# Mutations Along the Interface of a Minibinder for a GCN5 Family Acetyltransferase

The target was a GCN5 family acetyltransferase from Bacillaceae, shown here as a sequence that may be one domain of the protein.

Target sequence: MFNIRNLNRNDITSTMLDNFNRKQETHRVLVQCDGMLRERDDDFEDEWTLDQKRSIVDHFVRTINYSGSVIVAFDYNRVVGFAVLEPYIFGATSRYCELSYLHVTREARGHGIGEALFHEVREVAKRKGAQKLYIGAHPSIETQSFYHRMNCILTKEVYLPIYEREKRDIQLECPIGDESKFK

Starting binder, a 64-residue minibinder: MDEEFIEDMVDVALEQLQNVLGDPEVAQAILEAMEKEGLSRAEQTAVMQAILHDFFNPDGQEKN

Co-folded model of the target and the binder:
């Protein structure tokens, strides 16, 4: 059982992610070649050190202080998932807002937590006046399949600062609610 | 490019920059400097958005 909360500054503690398990084994990825997505073998792991987890919590504080959102799934007092919606709106052709983190602790994956977090992020972004979410998304087939189920597509407007952060990420966008209204 | 959208984004970017900098006069001076340099409204927006990005990502933080 989990519940989703949009956190206030007072909900943030420096150690809240200390037991969060980022570990993700990847065996196949999507690669963008000539405007096309192609699947290939690529074996690697992602993990976070304690220092990296603490740095993410520092980022939570900055995000909340500037009217961004940190949305967390709790199982009792344990953080089992989180998402971060960055505070600033950007774009040249649409009003984008970045979903910069969406993670479920390894032990809790496959139980609908990621989908619940994503849906709450969309609702928050809609209230902020964004037309689209922007996601620099992990290239693994599993992650890309998740975003495809969430109705994300390749972005029509690559935002270079986000792309340059990790070029292997697939740059995705997702319309928010009444997309037809903002064609 | 829709001129109304461009002007809306200039306004949004300026408001966000003012919030981050904590001083509307500094944010306005940045805008005025870009106008003096002849940057288009779209270019002014892009510069302000880059400043905002750098503020929220000071060390190229890994996020995935």

Both the structures and the effects on binding described below were computed, the latter from how a structure prediction model judged each interface; nothing was measured.

## Helix 3 and the loop that follows it

The first round tested F56H. Phe56 sat on helix 3 of the binder, packed against target residues Tyr66, Pro87 and Tyr88. The mutant was predicted to bind the target more loosely than the starting design, which therefore remained the working design. The position of His56 was too uncertain in the model for its contacts to be described. A plausible reason is that histidine, smaller and more polar than phenylalanine, suited this largely aromatic patch less well.

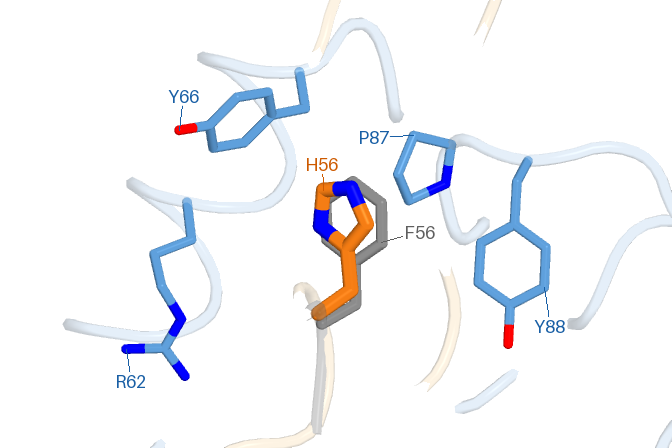
F56H, with the old side chain in gray, the new one in orange and target residues Arg62, Tyr66, Pro87 and Tyr88 in blue. Dashes in these pictures mark polar contacts in a single prediction; the discussion ignores those that don't recur across predictions.

The second round tested E62P, in the loop after helix 3. The backbone of Glu62 had hydrogen-bonded to target Tyr101. With E62P in place, the binder was predicted to outbind the working design, and the mutation was kept. Pro62 now rested against target Glu166. Elsewhere, binder Phe55 gained packing and a backbone hydrogen bond at target Arg62, and Asn64 packed on target His138, while Lys63 lost its packing on target Arg165. Removing a negative charge close to the acidic Glu166 may have helped.

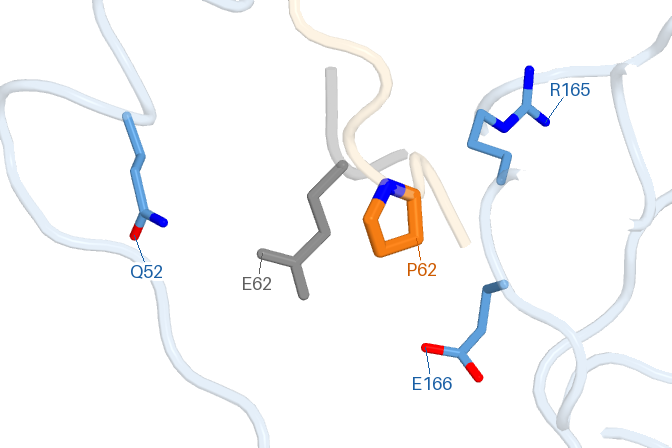
E62P, with target residues Gln52, Arg165 and Glu166.

## Helix 1 near target Arg95

The next round tested D8E on helix 1. Asp8 had formed a salt bridge with target Arg95 in the starting model, but made no steady contact in the working design. The mutation was classed, by prediction, as affinity-enhancing, and it was carried forward. Glu8 formed a salt bridge with Arg95, and binder Phe5 also packed on that arginine. In exchange, Val12 and Gln16 lost their packing on target Ile89, and Phe55 lost its backbone hydrogen bond to Arg62. Glutamate has the same charge as aspartate on a longer side chain, which probably made Arg95 easier to reach.

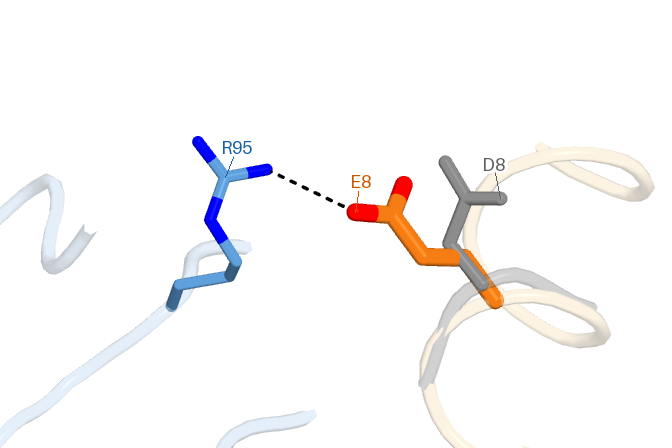
D8E, with target residue Arg95.

## Helix 3 facing target Tyr88 and Pro161

H53M came next. His53, on helix 3, hydrogen-bonded to target Tyr88 and to the backbone of Pro161, and packed on Pro161 and Ile162. The mutant was predicted to bind the target far more loosely, so the working design was unchanged. Met53 packed on target Tyr88, Tyr159 and Ile162, but both hydrogen bonds were gone. Binder Asn57 also lost a hydrogen bond to target Arg165, despite some new contacts made by Val12, Gln16 and Pro62. Methionine's side chain is poorly suited to hydrogen bonding, which may account for much of the loss.

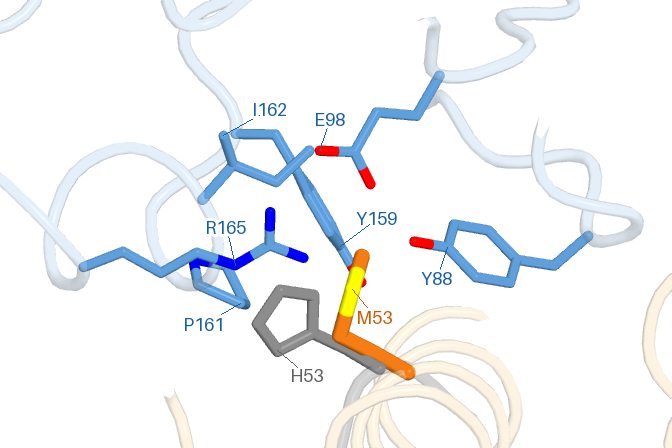
H53M, with target residues Tyr88, Glu98, Tyr159, Pro161, Ile162 and Arg165.

The following round tested L52F, at the neighboring position on helix 3, where Leu52 packed on target Tyr88. With L52F in place, the binder was predicted to underperform the working design by a wide margin, and the mutation was dropped. Phe52 still packed on Tyr88, so the direct contact does not explain the drop. The changes lay around it: His53 lost its hydrogen bond to the backbone of target Pro161, Asn57 lost its own to Arg165, and Pro62 moved off Glu166. The bulkier ring may have pushed these neighbors out of place.

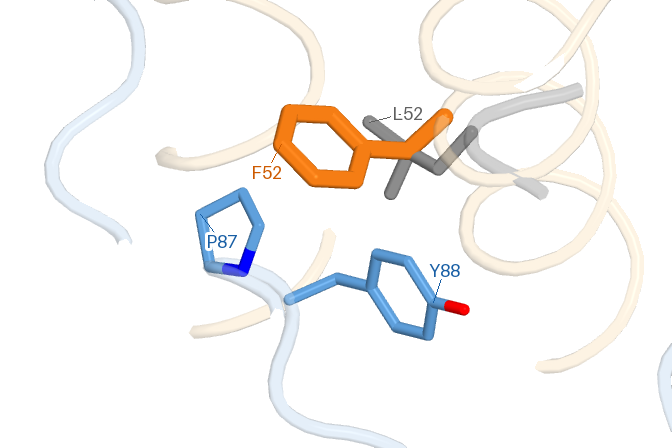
L52F, with target residues Pro87 and Tyr88.

Position 53 was then revisited with H53Y, replacing the same histidine and its contacts with target Tyr88, Pro161 and Ile162. The prediction classed this mutation as affinity-enhancing, and it joined the working design. Tyr53 packed on all three of those residues and hydrogen-bonded to target Arg165, though the histidine's own hydrogen bonds were lost. Nearby, Asn57 exchanged its hydrogen bond to Arg165 for one to Tyr88. Tyrosine offers both a broad aromatic ring and a hydroxyl group, a combination that seems to suit this mixed surface of rings, aliphatic groups and positive charge.

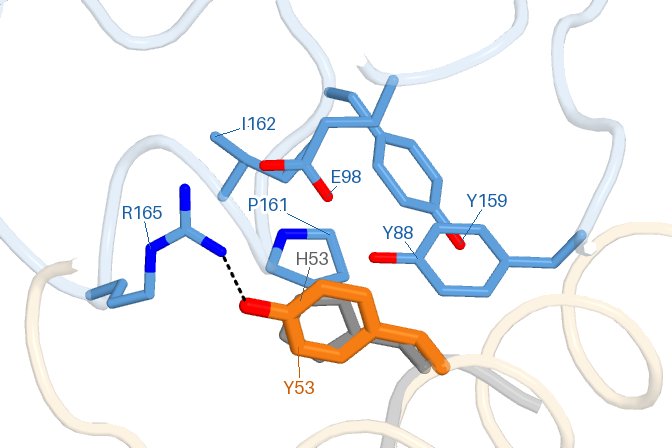
H53Y, with target residues Tyr88, Glu98, Tyr159, Pro161, Ile162 and Arg165.

## The ends of the contact surface: Phe5, Phe56 and Met9

F5N changed a residue near the start of helix 1. Phe5 packed along a stretch of target loop formed by Ala92, Thr93, Ser94 and Arg95. The mutant was predicted to bind the target far more loosely and was not adopted. Asn5 made no steady contact with the target. Its short, polar side chain probably could not replace the nonpolar surface of the phenylalanine.

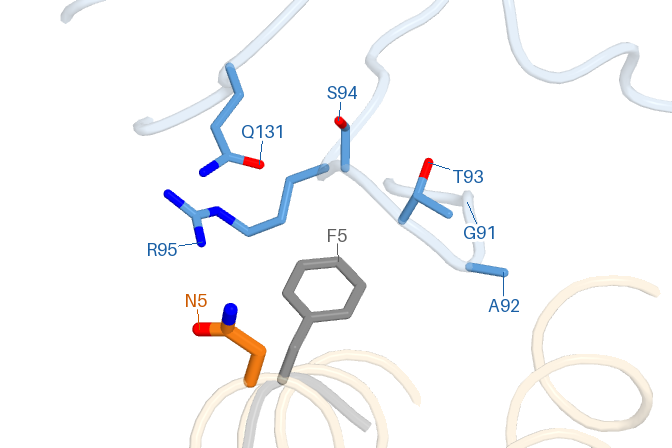
F5N, with target residues Gly91, Ala92, Thr93, Ser94, Arg95 and Gln131.

F56M returned to helix 3. In the working design, Phe56 packed on target Arg62, Tyr66, Pro87 and Tyr88. With F56M in place, the binder was predicted to underperform the working design, which stayed as it was. Met56 kept its packing on Arg62, Pro87 and Tyr88, added Thr63, and gained a backbone hydrogen bond to target His59, but it no longer packed on Tyr66. Binder Phe55 also lost its packing on Arg62. Methionine is nonpolar but has no ring, and that may matter against two tyrosines.

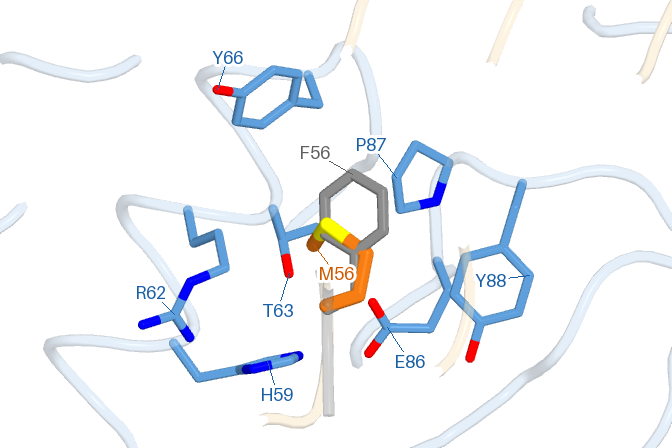
F56M, with target residues Arg62 and Tyr66 among those shown, along with His59, Thr63, Glu86, Pro87 and Tyr88.

M9W altered helix 1 where Met9 packed on target Phe90. This mutation was classed, by prediction, as strongly affinity-reducing, and Met9 was retained. Trp9 actually touched more of the target, packing on Ile89, Phe90, Gly91 and Arg95 and hydrogen-bonding to the backbone of Gly91. Meanwhile, binder Val12 lost its packing on Ile89, and Gln49 lost a backbone hydrogen bond to target Tyr159. The new contacts alone would not suggest so large a drop; the bulk of tryptophan may have strained the surrounding fit.

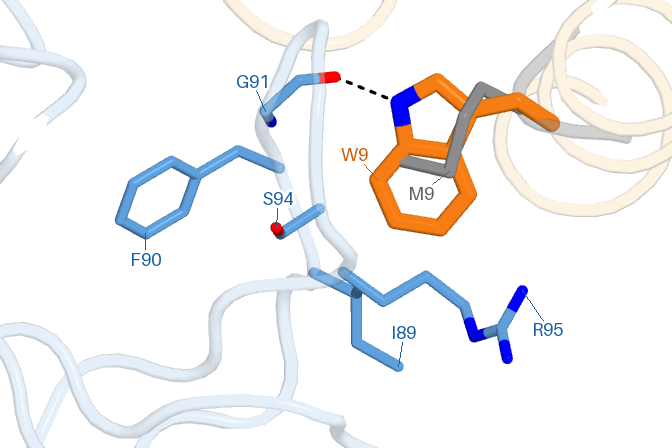
M9W, with target residues Ile89, Phe90, Gly91, Ser94 and Arg95.

## The N-terminus and neighboring anchors

M1Q changed the first residue of the binder. Met1 had packed on target Ala92 in the starting model, but had no steady contact in the working design. The mutant was predicted to bind the target about as well as the working design, and it was not carried forward. Gln1 made no steady contact either, which fits the absence of a clear effect.

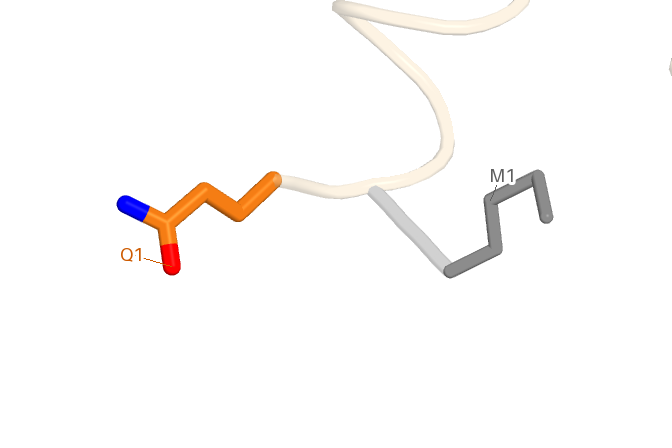
M1Q, with the old binder laid onto the new pose and no target residue close enough to be drawn.

F5E revisited the phenylalanine packed on target Ala92, Thr93, Ser94 and Arg95. With F5E in place, the binder was predicted to underperform the working design, and Phe5 stayed. Glu5 had no steady contact with the target, not even a salt bridge with the nearby Arg95. Binder Met1 moved onto Ala92 and Thr93, and Tyr53 onto Tyr159, evidently without making up the difference. A charged side chain is a poor substitute for nonpolar packing; why the predicted loss was smaller than with asparagine is not clear from the contacts.

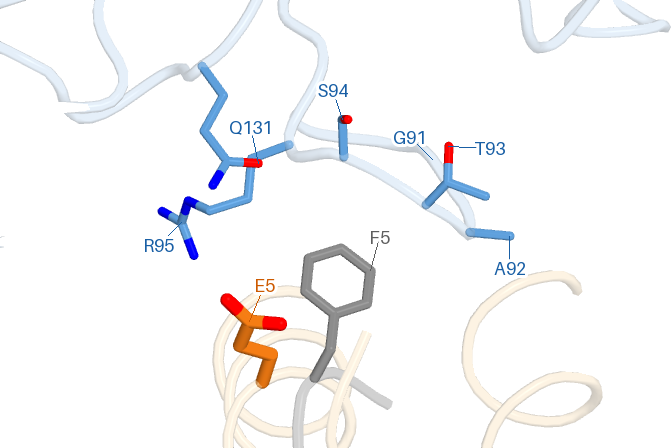
F5E, with target residues Gly91, Ala92, Thr93, Ser94, Arg95 and Gln131.

F56L tested another nonpolar side chain in place of Phe56, which packed on target Arg62, Tyr66, Pro87 and Tyr88. The predicted classification was affinity-reducing, and the working design did not change. Leu56 kept its packing on Tyr66, Pro87 and Tyr88 but lost Arg62, as did binder Phe55. Pro58 packed on Arg62 instead, and Met9 on Ile89. Leucine is smaller than phenylalanine and lacks its aromatic ring, so it probably filled this site less completely.

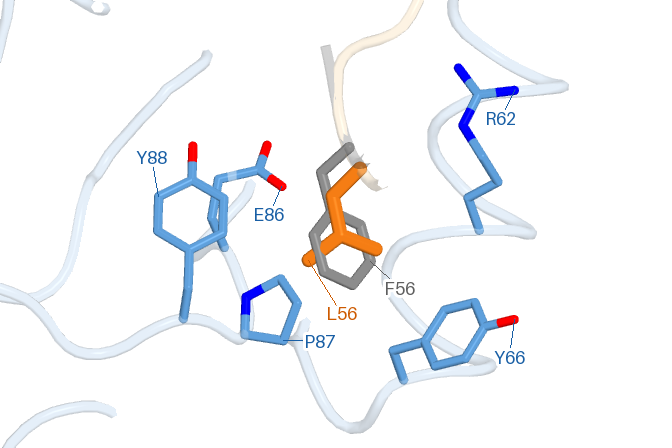
F56L, with target residues Arg62, Tyr66, Glu86, Pro87 and Tyr88.

Q16M lay in the middle of helix 1, where the Gln16 side chain hydrogen-bonded to the backbone of target Pro87 and Ile89. The mutant was predicted to bind about as tightly as the working design and was not adopted. Met16 packed on target Pro87 and Tyr88 in place of the hydrogen bonds, and binder Asn19 packed on Tyr66. The gain in nonpolar contact may have roughly offset the lost polar ones.

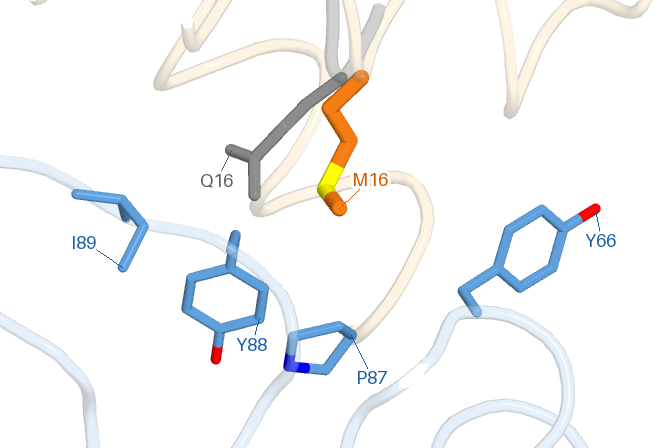
Q16M, with target residues Tyr66, Pro87, Tyr88 and Ile89.

M1D placed a negative charge at the N-terminus, where Met1 had no steady contact with the target. With M1D in place, the binder was predicted to match the working design, which was left unchanged. Asp1 also made no steady contact, so there was little at the interface for the mutation to alter.

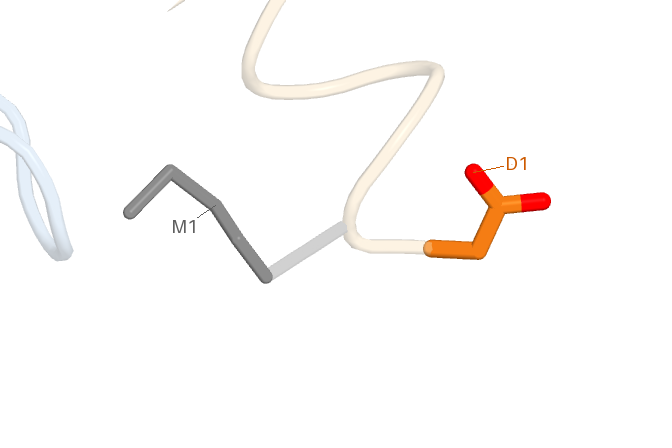
M1D, with the old binder laid onto the new pose and no target residue close enough to be drawn.

## From helix 3 back to helix 1, and the Arg62 patch

L52V returned to the position beside Tyr53. By this stage Leu52 was only grazing target Tyr88. The mutation was classed, by prediction, as affinity-enhancing, and it was kept. Val52 made the same marginal contact. Around it, binder Asn19 packed on target Tyr66 and Tyr53 on Tyr159, while Gln16 lost its hydrogen bond to the backbone of Pro87. The direct contact explains little; a smaller side chain may have let its neighbors settle better.

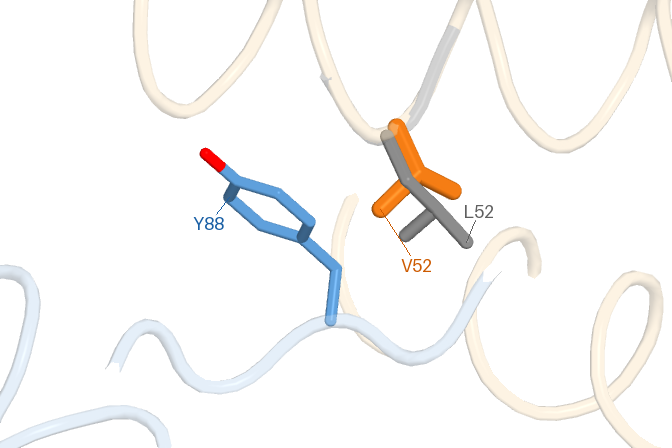
L52V, with target residue Tyr88.

Q18K changed a helix 1 residue that had no steady contact with the target. The mutant was predicted to bind about as well as the working design, and Gln18 was retained. Lys18 also stayed clear of the target, so its added positive charge appears to have had little to act on.

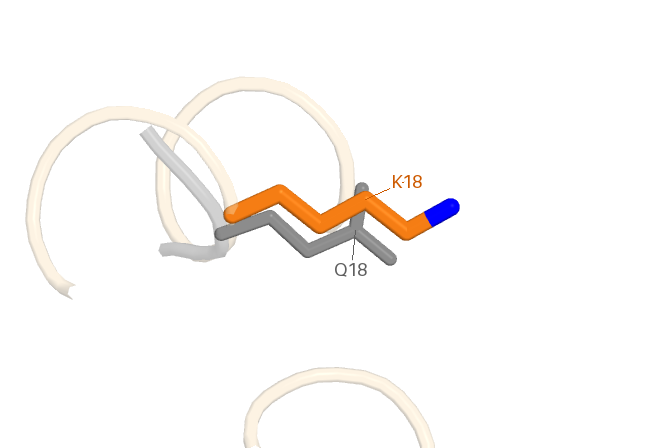
Q18K, with no target residue close enough to be drawn.

F5R put a positive charge where Phe5 packed on target Ala92, Thr93, Ser94 and Arg95. With F5R in place, the binder was predicted to underperform the working design, and the mutation was set aside. Arg5 found no steady contact, and binder Met9 lost its packing on target Phe90. As with the other polar replacements here, losing the nonpolar ring is the likeliest cause.

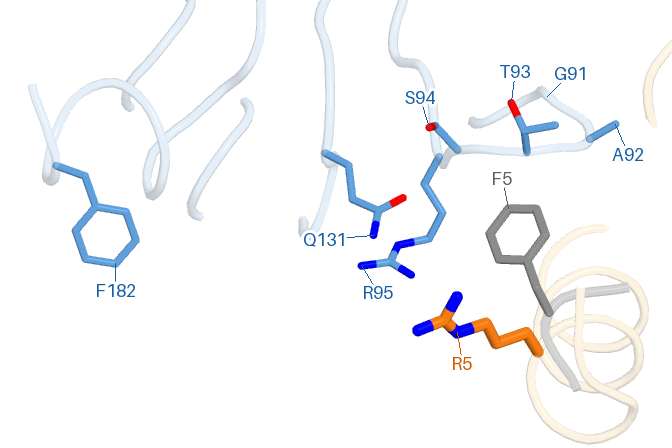
F5R, with target residues Gly91, Ala92, Thr93, Ser94, Arg95, Gln131 and Phe182.

F55H changed the helix 3 residue beside Phe56. Phe55 packed on target Arg62 and Tyr66, and its backbone hydrogen-bonded to Arg62. The predicted classification was affinity-reducing, so Phe55 stayed. His55 packed on Tyr66 and formed a hydrogen bond to it, but its contacts with Arg62 disappeared, as did the packing of binder Phe56 there. The new polar contact apparently did not repay the loss of nonpolar surface.

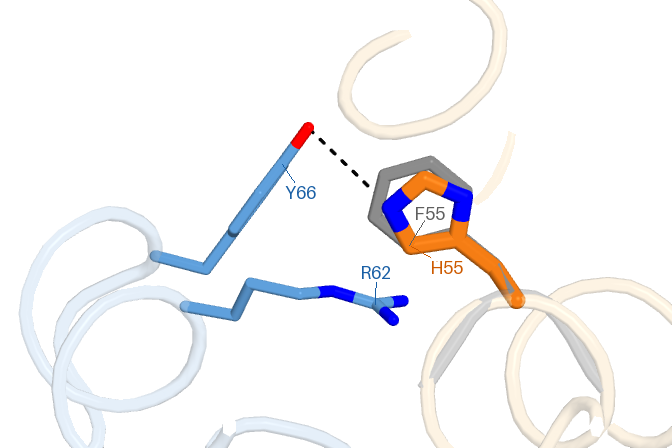
F55H, with target residues Arg62 and Tyr66.

## The final design

The best design combined E62P, D8E, H53Y and L52V, and was predicted to bind far better than the starting binder.

Final binder: MDEEFIEEMVDVALEQLQNVLGDPEVAQAILEAMEKEGLSRAEQTAVMQAIVYDFFNPDGQPKN

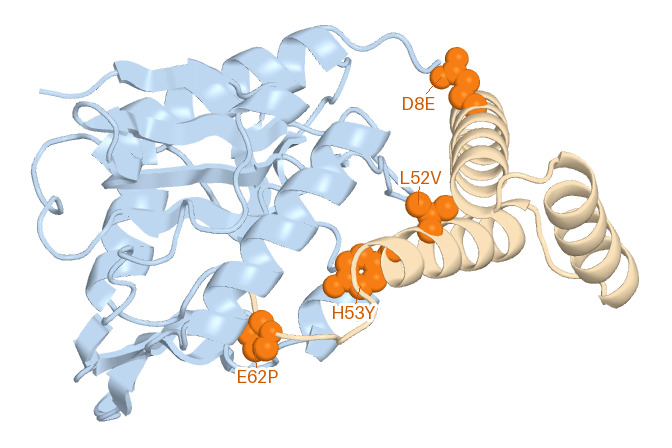
The whole final complex, with the target in pale blue, the binder in pale orange and the side chains that differ from the start as orange spheres.

## What this target wants from a binder

The predictions favor aromatic anchors at three binder positions. Phe5 covers target residues 92 to 95, and every polar or charged replacement tried there lost ground. Phe56 sits among Arg62, Tyr66, Pro87 and Tyr88, where histidine, methionine and leucine all fell short. Phe55 supports the same patch, although only histidine was tested against it.

Position 53 favors a side chain that is both aromatic and able to hydrogen-bond: tyrosine was predicted to beat histidine, and methionine fell far behind. Beside it, position 52 favors a modest nonpolar side chain, with valine ahead of leucine and phenylalanine much worse. Position 9 likewise appears to favor methionine over bulky tryptophan, even though the latter made more contacts.

Charge should complement the target. Glutamate at position 8 suits Arg95, and proline at position 62 was preferred to glutamate near Glu166. Lys63, modelled in a salt bridge with target Glu86, is worth preserving, though it was never tested. Position 16 tolerated either hydrogen bonding or nonpolar packing, while the changes tried at positions 1 and 18, away from the target, made little predicted difference. What the predictions advise against is polar substitution of the anchoring phenylalanines, and extra bulk at positions 9 and 52.